Student: An arginine on a helix of Nocardioides sp. adenylate kinase meets two loops of this nanobody at once. The target is: MRLIIMGPPGAGKGTQAKYIAEHFKIPAISTGDIFRANVTEGTPLGVEAKRYMDAGEYVPDEVTNRMVRNRIDEPDAVGGFLLDGYPRTVAQVEELDGMIRFTGHRLDAVVCLTVDQDEIVGRLLQRAQVEGRADDTEDVIRRRQDLYLEQTAPLIEIYKQRDLVHEVDGIGEVDEVTARIFQALDVIPES

The starting nanobody is: QLQLVETGGGLVKPGGSLRLSCVVSGFSVILYEMAWVRQAPGKELEWVSSIELFYGIIYYEDSVKGRFTISTDNAKNTLYLQMSSLKPEDTAVYYCAREADYDDGGDYDHWGQGTQVTVSS

Folding the sequences together gives this model.
């Protein structure tokens, strides 16, 4: 299975990604982690990315795409993967398609966790209280969710037009949400 | 041990400029989402700007767009907020913050102590 997971910050994506990865026996791959690993390990791509960031510049898509390509070509990912945080642009959607098609496969699904904003805010404010952080961060939390949704809307539309999107209600207990995800994914023919 | 230390606040007249600095230790500022968040007297925390340099993403709150610029200097492991055309409503304590490292990172869990910015004639 070759999957993408999407959802606003605080929707529980990380927890669900773990269970999806275990279920399908595929790596859960975060692009943030790919970046951090390449930079801290000093790989050729990490050194190149660091040059841009040291200059206060964005990392070009070409560098980002190569890091993702290298990661999904690793032995543990040859049988499939779950991507989080990539693609983030329309150009990266097309690039990912090319990476997967080169191996004779296709993207199998895009899991979109949908959670009411008020529910996410409630979860994060409760976590902040348990951890002793300030509980007056509601506006900050809401703003981050809005920005994420605005950024990802065009990507979701492309994948919807390809009939790849599975919108899953993220409200409920972890096991209930996981069951909904597996119900959507277990009927998909392997590529 | 993670530390975020803000400096550069002060008293400034309307229309003036300040540059806030957040010196970070214990992690690399360019590898995480970093943010500036402010709290005006008697108000809740208000997100101002954030930067995700590795995704090429910068955001600004609407009231500061065109007046504030967020940036990083990786050699100094420092986050900046360049503020210009300052207004009395910009008066606040300004905090530097880093995204949570757990789950899907829905909030900020590392904060500095803040630096006071006061805009008055």
């Amino acid at each position: 299975m070759r999957l993408i997971i999407m959802g606003p910050p605080g929707a529980g994506k990380g927890t669900q990604a773990k269970y999806i990865a275990e279920h399908f026996k595929i790596p859960a791959i975060s692009t943030g982690d790919i970046f951090r690993a390449n930079v801290t390990e000093g790989t050729p791509l990490g050194v190149e990315a660091k040059r841009y960031m040291d200059a206060g510049e964005y990392v070009p898509d070409e560098v980002t795409n190569r890091m993702v390509r290298n990661r999904i070509d690793e032995p543990d990912a040859v049988g499939g993967f779950l991507l989080d945080g990539y693609p983030r642009t329309v150009a990266q959607v097309e690039e990912l398609d090319g990476m997967i098609r080169f191996t004779g496969h296709r993207l199998d699904a895009v899991v979109c966790l949908t959670v009411d904003q008020d529910e996410i805010v409630g979860r994060l404010l409760q976590r902040a209280q348990v951890e002793g952080r300030a509980d007056d961060t509601e506006d900050v939390i809401r703003r981050r969710q809005d920005l994420y949704l605005e950024q990802t809307a065009p990507l979701i539309e492309i994948y919807k037009q390809r009939d790849l999107v599975h919108e899953v209600d993220g409200i409920g207990e972890v096991d209930e949400v996981t069951a909904r995800i597996f119900q959507a994914l277990d009927v998909i023919p392997e590529s | 041990q993670l530390q975020l230390v803000e400096t550069g606040g002060g008293l400034v007249k309307p229309g003036g400029s300040l540059r806030l600095s957040c010196v970070v230790s214990g992690f690399s500022v360019i590898l995480y989402e970093m943010a500036w968040v402010r709290q005006a007297p008697g108000k809740e925390l208000e997100w101002v700007s954030s930067i995700e340099l590795f995704y090429g993403i910068i955001y600004y709150e609407d009231s500061v767009k065109g007046r504030f610029t967020i940036s990083t200097d990786n050699a100094k492991n420092t986050l900046y907020l360049q503020m210009s055309s300052l207004k009395p409503e910009d008066t606040a304590v300004y905090y530097c913050a880093r995204e949570a490292d757990y789950d899907d990172g829905g909030d900020y869990d590392h904060w500095g102590q803040g630096t006071q910015v006061t805009v008055s004639s």

How do they fit together?

Tutor: Every structure and outcome here comes from a prediction model, and none is measured. That arginine is target R144, numbering each chain sequentially rather than by an antibody scheme. It forms a salt bridge with binder E33 in CDR1 and hydrogen bonds with G106 and Y108 in CDR3. CDR2 lies against target T31, F35, Y58 and R88, while framework residues meet target D136 and V140.

Student: What happens with L53R/G105T/D107L?

Tutor: It ranks about level with the parent, the best design so far, which therefore stays. In CDR2, R53 gives up packing on target M53 and Y58 and nears the positive R36. In CDR3, T105 gains a backbone hydrogen bond to target R127, while L107 trades a salt bridge with target R133 for wider packing. The pose shifts, and gains may offset losses.

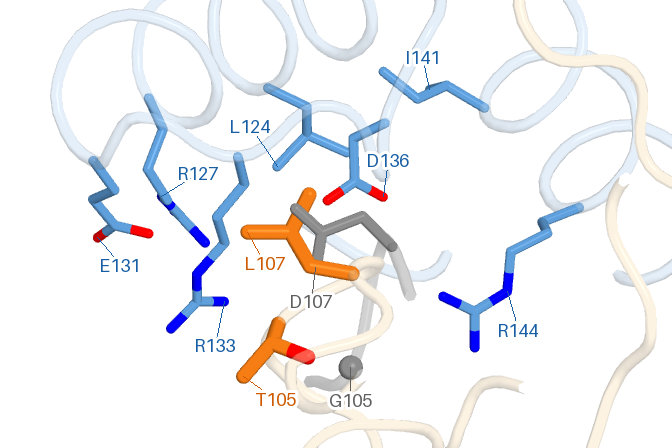
D107L and G105T near target L124, R127 and R133, with old side chains gray, new ones orange and target residues blue. Only one of the repeated predictions is pictured each time, with dashes for its possible hydrogen bonds; the text goes by what most predictions agree on, which may be fewer bonds.

Student: And L53R/Y55F/Y102S?

Tutor: This variant ranks lower. It removes the hydroxyl from binder Y55, which hydrogen-bonds to target T31, and the CDR3 ring resting on target R127. No reliable pose emerges, so the responsible mutation is unclear.

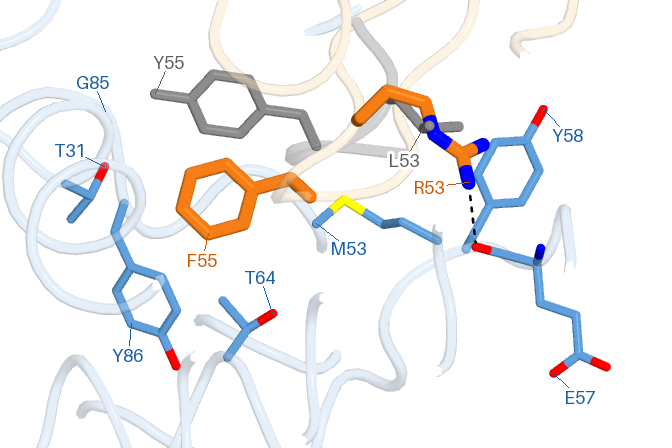
Y55F and L53R with target T31, M53 and Y58.

Student: How does G56L/D103L fare?

Tutor: The prediction is about even, and the parent stays. Binder L56 in CDR2 packs along target residues 56 to 58, while L103 exchanges hydrogen bonds to target T15 for contact with R88. The pose moves and binder E33 loses its salt bridge, possibly cancelling the added packing.

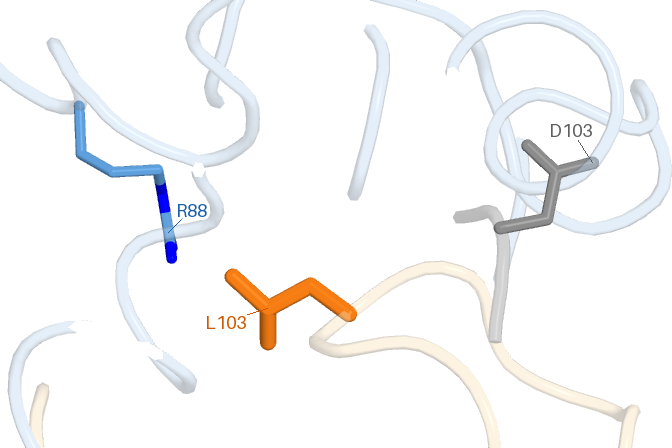
D103L beside target R88, with the old binder laid onto the new pose.

Student: What about F54R alone?

Tutor: The calculation disfavors it. The parent's CDR2 phenylalanine lies against target G32 and F35. Losing that ring may hurt, but the variant's placement is too uncertain to say.

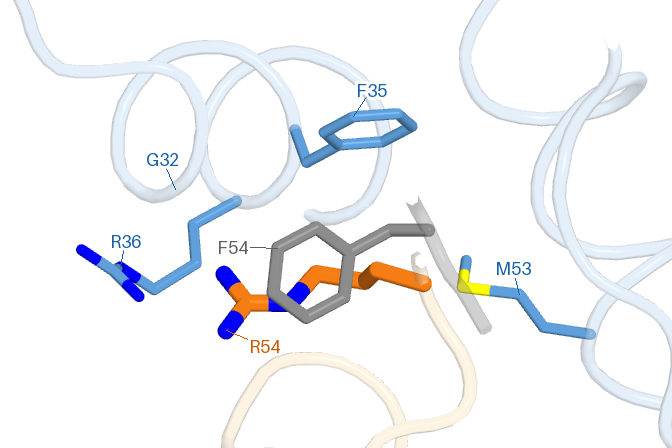
F54R near target G32, F35 and R36.

Student: And F54R/I57E/E99D?

Tutor: That comes out ahead and becomes the parent. Binder R54 keeps contact with target F35 and hydrogen-bonds to the G32 backbone, despite the nearby positive R36. Binder positions 57 and 99, previously hardly engaged, now form salt bridges: E57 to target R88, taking over from binder E52, and D99 to target R144. Since F54R alone ranks lower, one or both acids probably supply the gain.

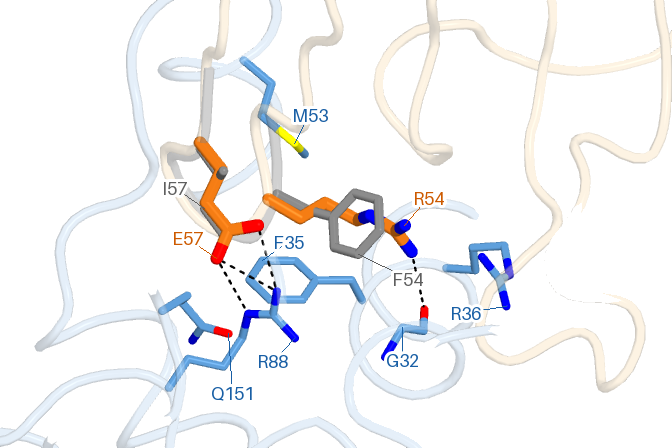
F54R and I57E with target G32, F35 and R88.

Student: Does another acid, Y102E, change anything?

Tutor: It is inferior by the score. The CDR3 tyrosine only grazes target S30, and glutamate finds no lasting partner, so local contacts explain little. Farther off, binder L45 loses its backbone hydrogen bond to target D136, which may contribute.

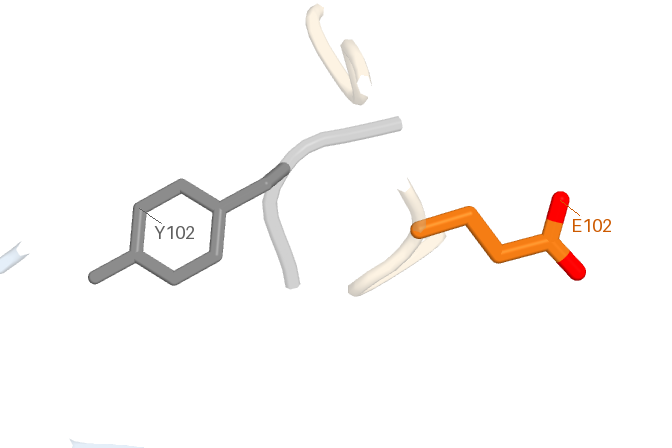
Y102E, with the old binder laid onto the new pose.

Student: What does E33W/G106H do?

Tutor: It ranks far lower. Both original residues hold target R144, E33 by charge and G106 through its backbone. The variant has no dependable pose. Removing the acid or crowding this spot with rings could each be responsible.

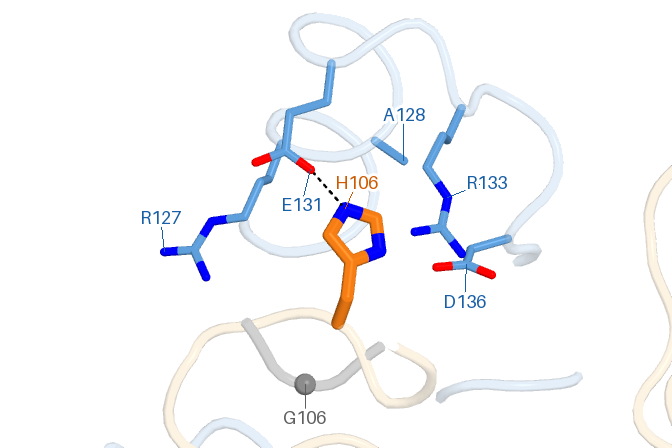
G106H near target R127, R133 and D136, with the old binder laid onto the new pose.

Student: How about R54F/E57L/I58M in CDR2?

Tutor: It falls far behind in the prediction. Binder F54 packs against target T31, G32 and F35, and M58 keeps the contact with target Y58. Leucine 57, however, cannot form the salt bridge to target R88. That loss is a plausible cause, although binder E52 resumes pairing with R88 and the mutation is not isolated.

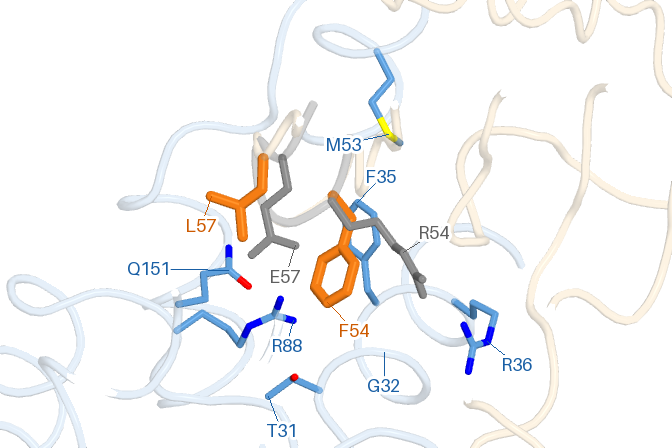
R54F and E57L with target F35, R88 and Q151.

Student: And Y55E?

Tutor: The calculation strongly disfavors it. Binder Y55 lies against target T31 and R88 and hydrogen-bonds to the G32 backbone. Glutamate retains only the R88 packing, with no salt bridge. Even beside an arginine, this position seems to need a ring more than a charge.

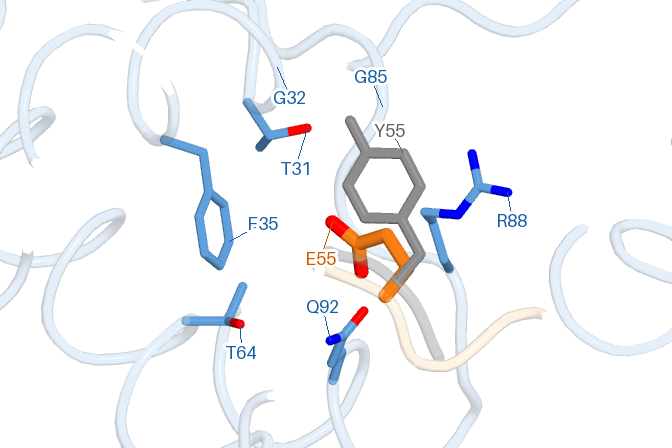
Y55E among target T31, G32, F35 and R88.

Student: What comes of Y55F/G105T?

Tutor: It ranks far higher and is the new parent. Binder F55 loses the hydrogen bond to target G32 but keeps T31 and R88 and adds F35, suggesting that a nonpolar ring suits this pocket. T105 rests on target R127, which glycine scarcely reaches, and binder E57 gains a hydrogen bond to target Q151. Both mutations appear in earlier combinations that bring no gain, so context may matter, and neither earns sole credit.

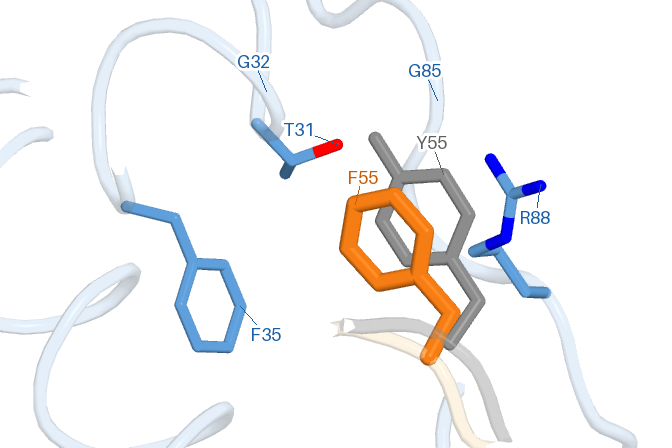
Y55F among target T31, F35 and R88.

Student: What does L53R do by itself?

Tutor: The ranking barely moves, so it is not kept. Leucine touches target M53 and Y58. Arginine retains M53 and hydrogen-bonds to the backbone of target G56, apparently a fair exchange for the Y58 contact.

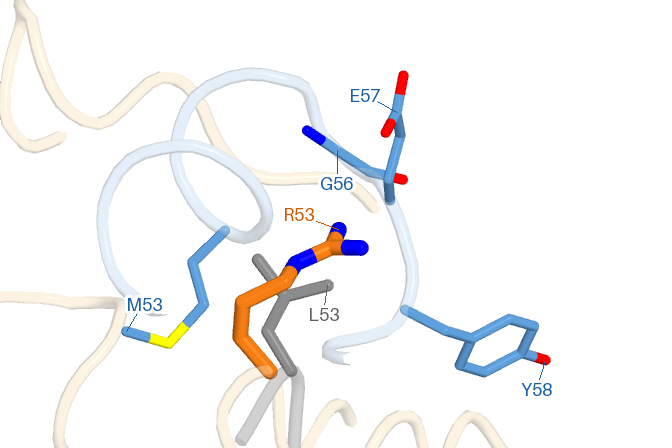
L53R beside target M53, G56 and Y58.

Student: And L53R/T105G/D107L?

Tutor: That variant is far inferior by the score. Binder R53 behaves as before, and L107 spreads across target L124, R127 and their neighbors. G105 gains a backbone hydrogen bond to target G10 but surrenders threonine's R127 contact, while binder F55 leaves target F35. With L53R neutral alone, suspicion falls on the CDR3 mutations.

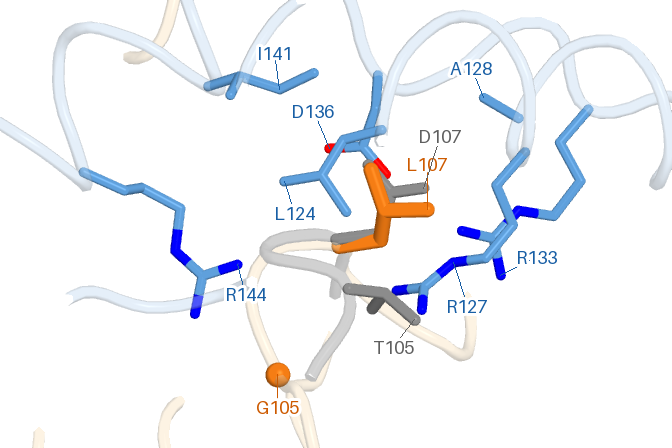
D107L and T105G near target L124, R127 and I141.

Student: How does L53R/Y102S compare?

Tutor: It roughly ties, leaving the parent in place. Binder R53 again bonds to target G56, and neither tyrosine nor serine at 102 has a stable partner. Elsewhere, new hydrogen bonds from binder D107 may balance packing lost by F55 and T105.

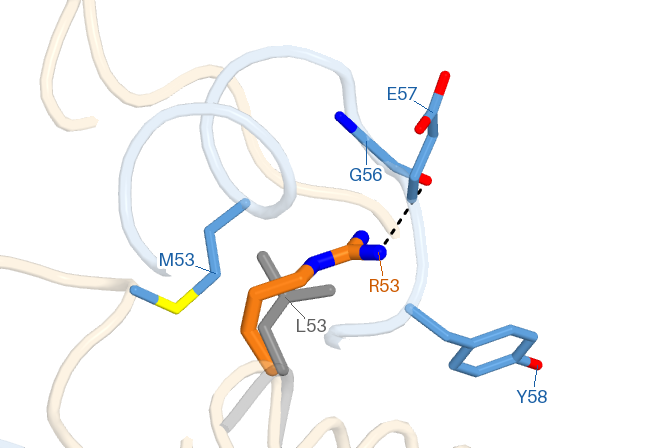
L53R with target M53, G56 and Y58.

Student: And L53R/Y102S/D107L?

Tutor: This one comes out slightly ahead, and all three mutations carry forward. Binder positions 53 and 102 behave as in the previous variant, so the difference points to L107, which packs against target T137 and I141 where aspartate only brushes them. A nonpolar side chain seems useful there in this setting. That also makes T105G the likelier cause of the large drop with L53R/T105G/D107L.

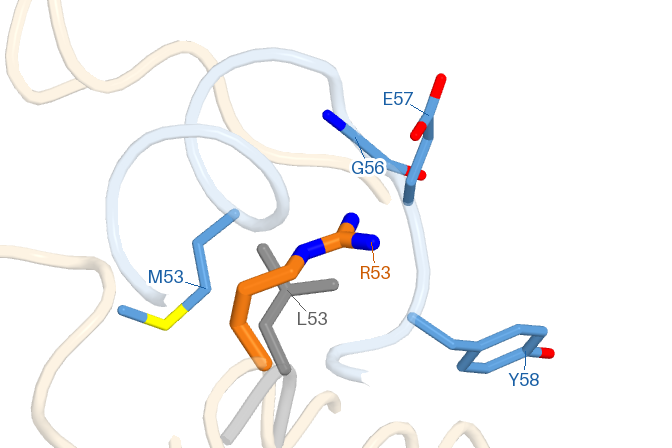
L53R near target M53, G56, E57 and Y58.

Student: What about E52D/T105G/L107I?

Tutor: It ranks lower. Neither acid at binder 52 holds a target contact. G105 again bonds to the target G10 backbone, and I107 keeps target I141 but loses T137. Both variants that restore glycine fall behind, perhaps because it loosens CDR3. T105 itself only skims the target in this parent, though, and L107I may share the blame.

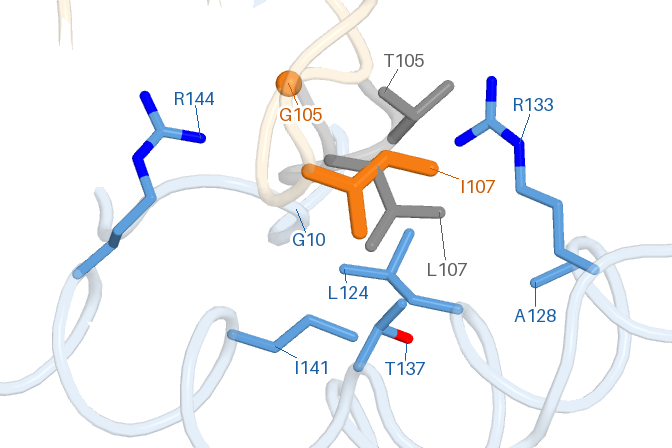
L107I and T105G with target G10, T137 and I141.

Student: How does Y32Q/D103W do?

Tutor: The calculation has no real preference, and the parent stays. In CDR1, Q32 nearly loses tyrosine's contact with target R36. Binder W103 gives up a salt bridge to target K13 but removes a negative charge near D84 and packs broadly, reaching A17 and I29. The extra surface may merely repay those losses.

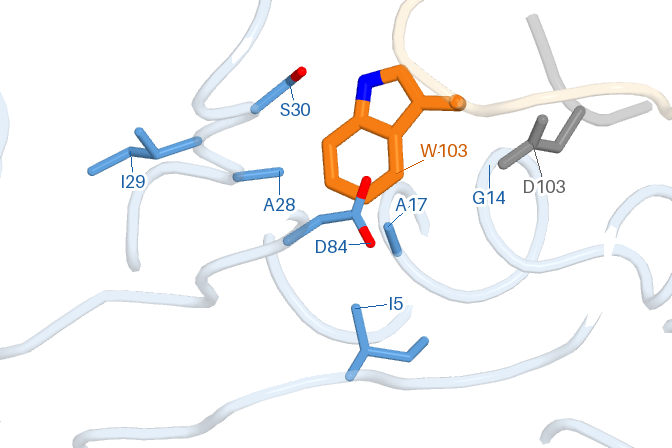
D103W among target G14, A17, I29 and D84, with the old binder laid onto the new pose.

Student: And I30L/L31W/Y108D?

Tutor: It is heavily disfavored. In the parent, I30 rests on target M53, L31 on R36 and V39, and Y108 on V140 and R144. Reshaping CDR1 and replacing the CDR3 ring with a small acid could disrupt either patch, but there is no trustworthy pose to show which.

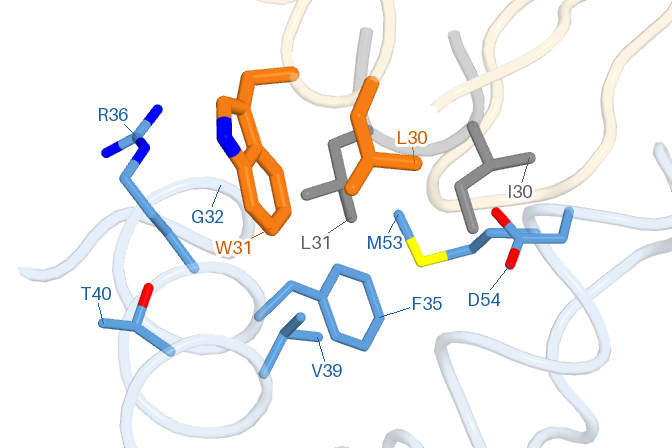
L31W and I30L near target R36, V39 and M53.

Student: What does E52D do alone?

Tutor: It ranks slightly higher and is kept. This CDR2 acid has no persistent target partner before or after shortening, so contacts do not explain the gain. It does suggest that E52D/T105G/L107I suffers from its CDR3 mutations.

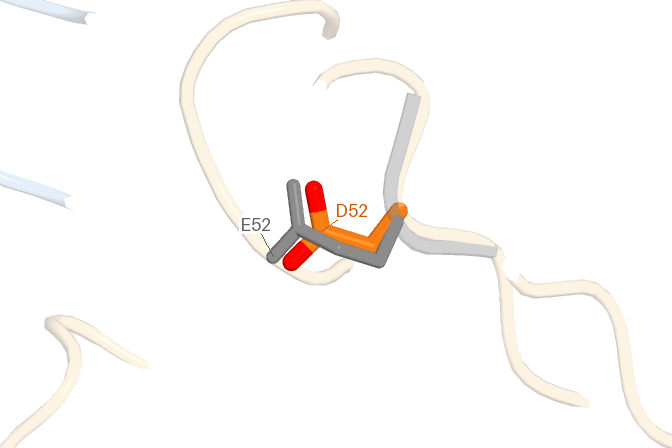
E52D in the binder's CDR2.

Student: Which design is best overall?

Tutor: That E52D variant, which ranks far above the start and has a confidently predicted interface. It carries E52D/L53R/F54R/Y55F/I57E/E99D/Y102S/G105T/D107L, giving: QLQLVETGGGLVKPGGSLRLSCVVSGFSVILYEMAWVRQAPGKELEWVSSIDRRFGEIYYEDSVKGRFTISTDNAKNTLYLQMSSLKPEDTAVYYCARDADSDDTGLYDHWGQGTQVTVSS

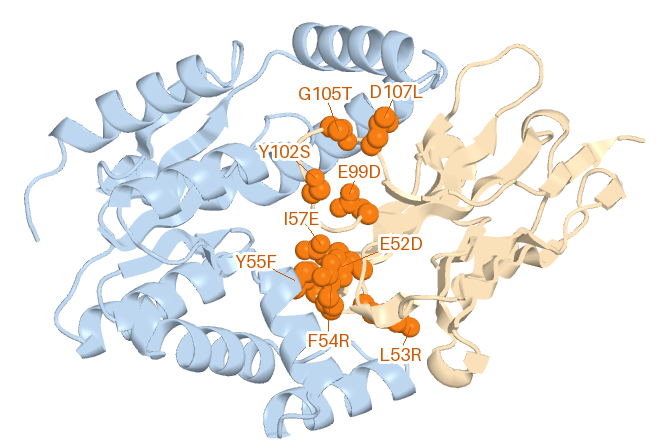
The final complex, with the target pale blue, the binder pale orange and side chains that differ from the start as orange spheres.

Student: So what does this target want from a binder?

Tutor: The predictions favor acids placed to meet its positive residues: binder E33 and D99 at target R144, and binder E57 at target R88. Binder D103 and D104 engage the glycine-rich stretch around target K13, although tryptophan at 103 is tolerated alongside Y32Q.

Around those charges, they favor nonpolar packing: binder F55 against target T31, F35 and R88, I30 and L31 against target M53 and V39, and L107 and Y108 along the helix bearing R144. Threonine appears preferable to glycine at binder 105. Framework V37, L45 and W47 cover the target surface around D136 and V140, while binder 53 accepts leucine or arginine.

The predictions disfavor glutamate at binder 55 or 102, and arginine at 54 without the accompanying acids. Combined mutations also warn against removing the acids at 33 and 57, adding bulk at 31 and 106, or losing the ring at 108. Added contact alone is not expected to strengthen binding when existing interactions are lost along the way.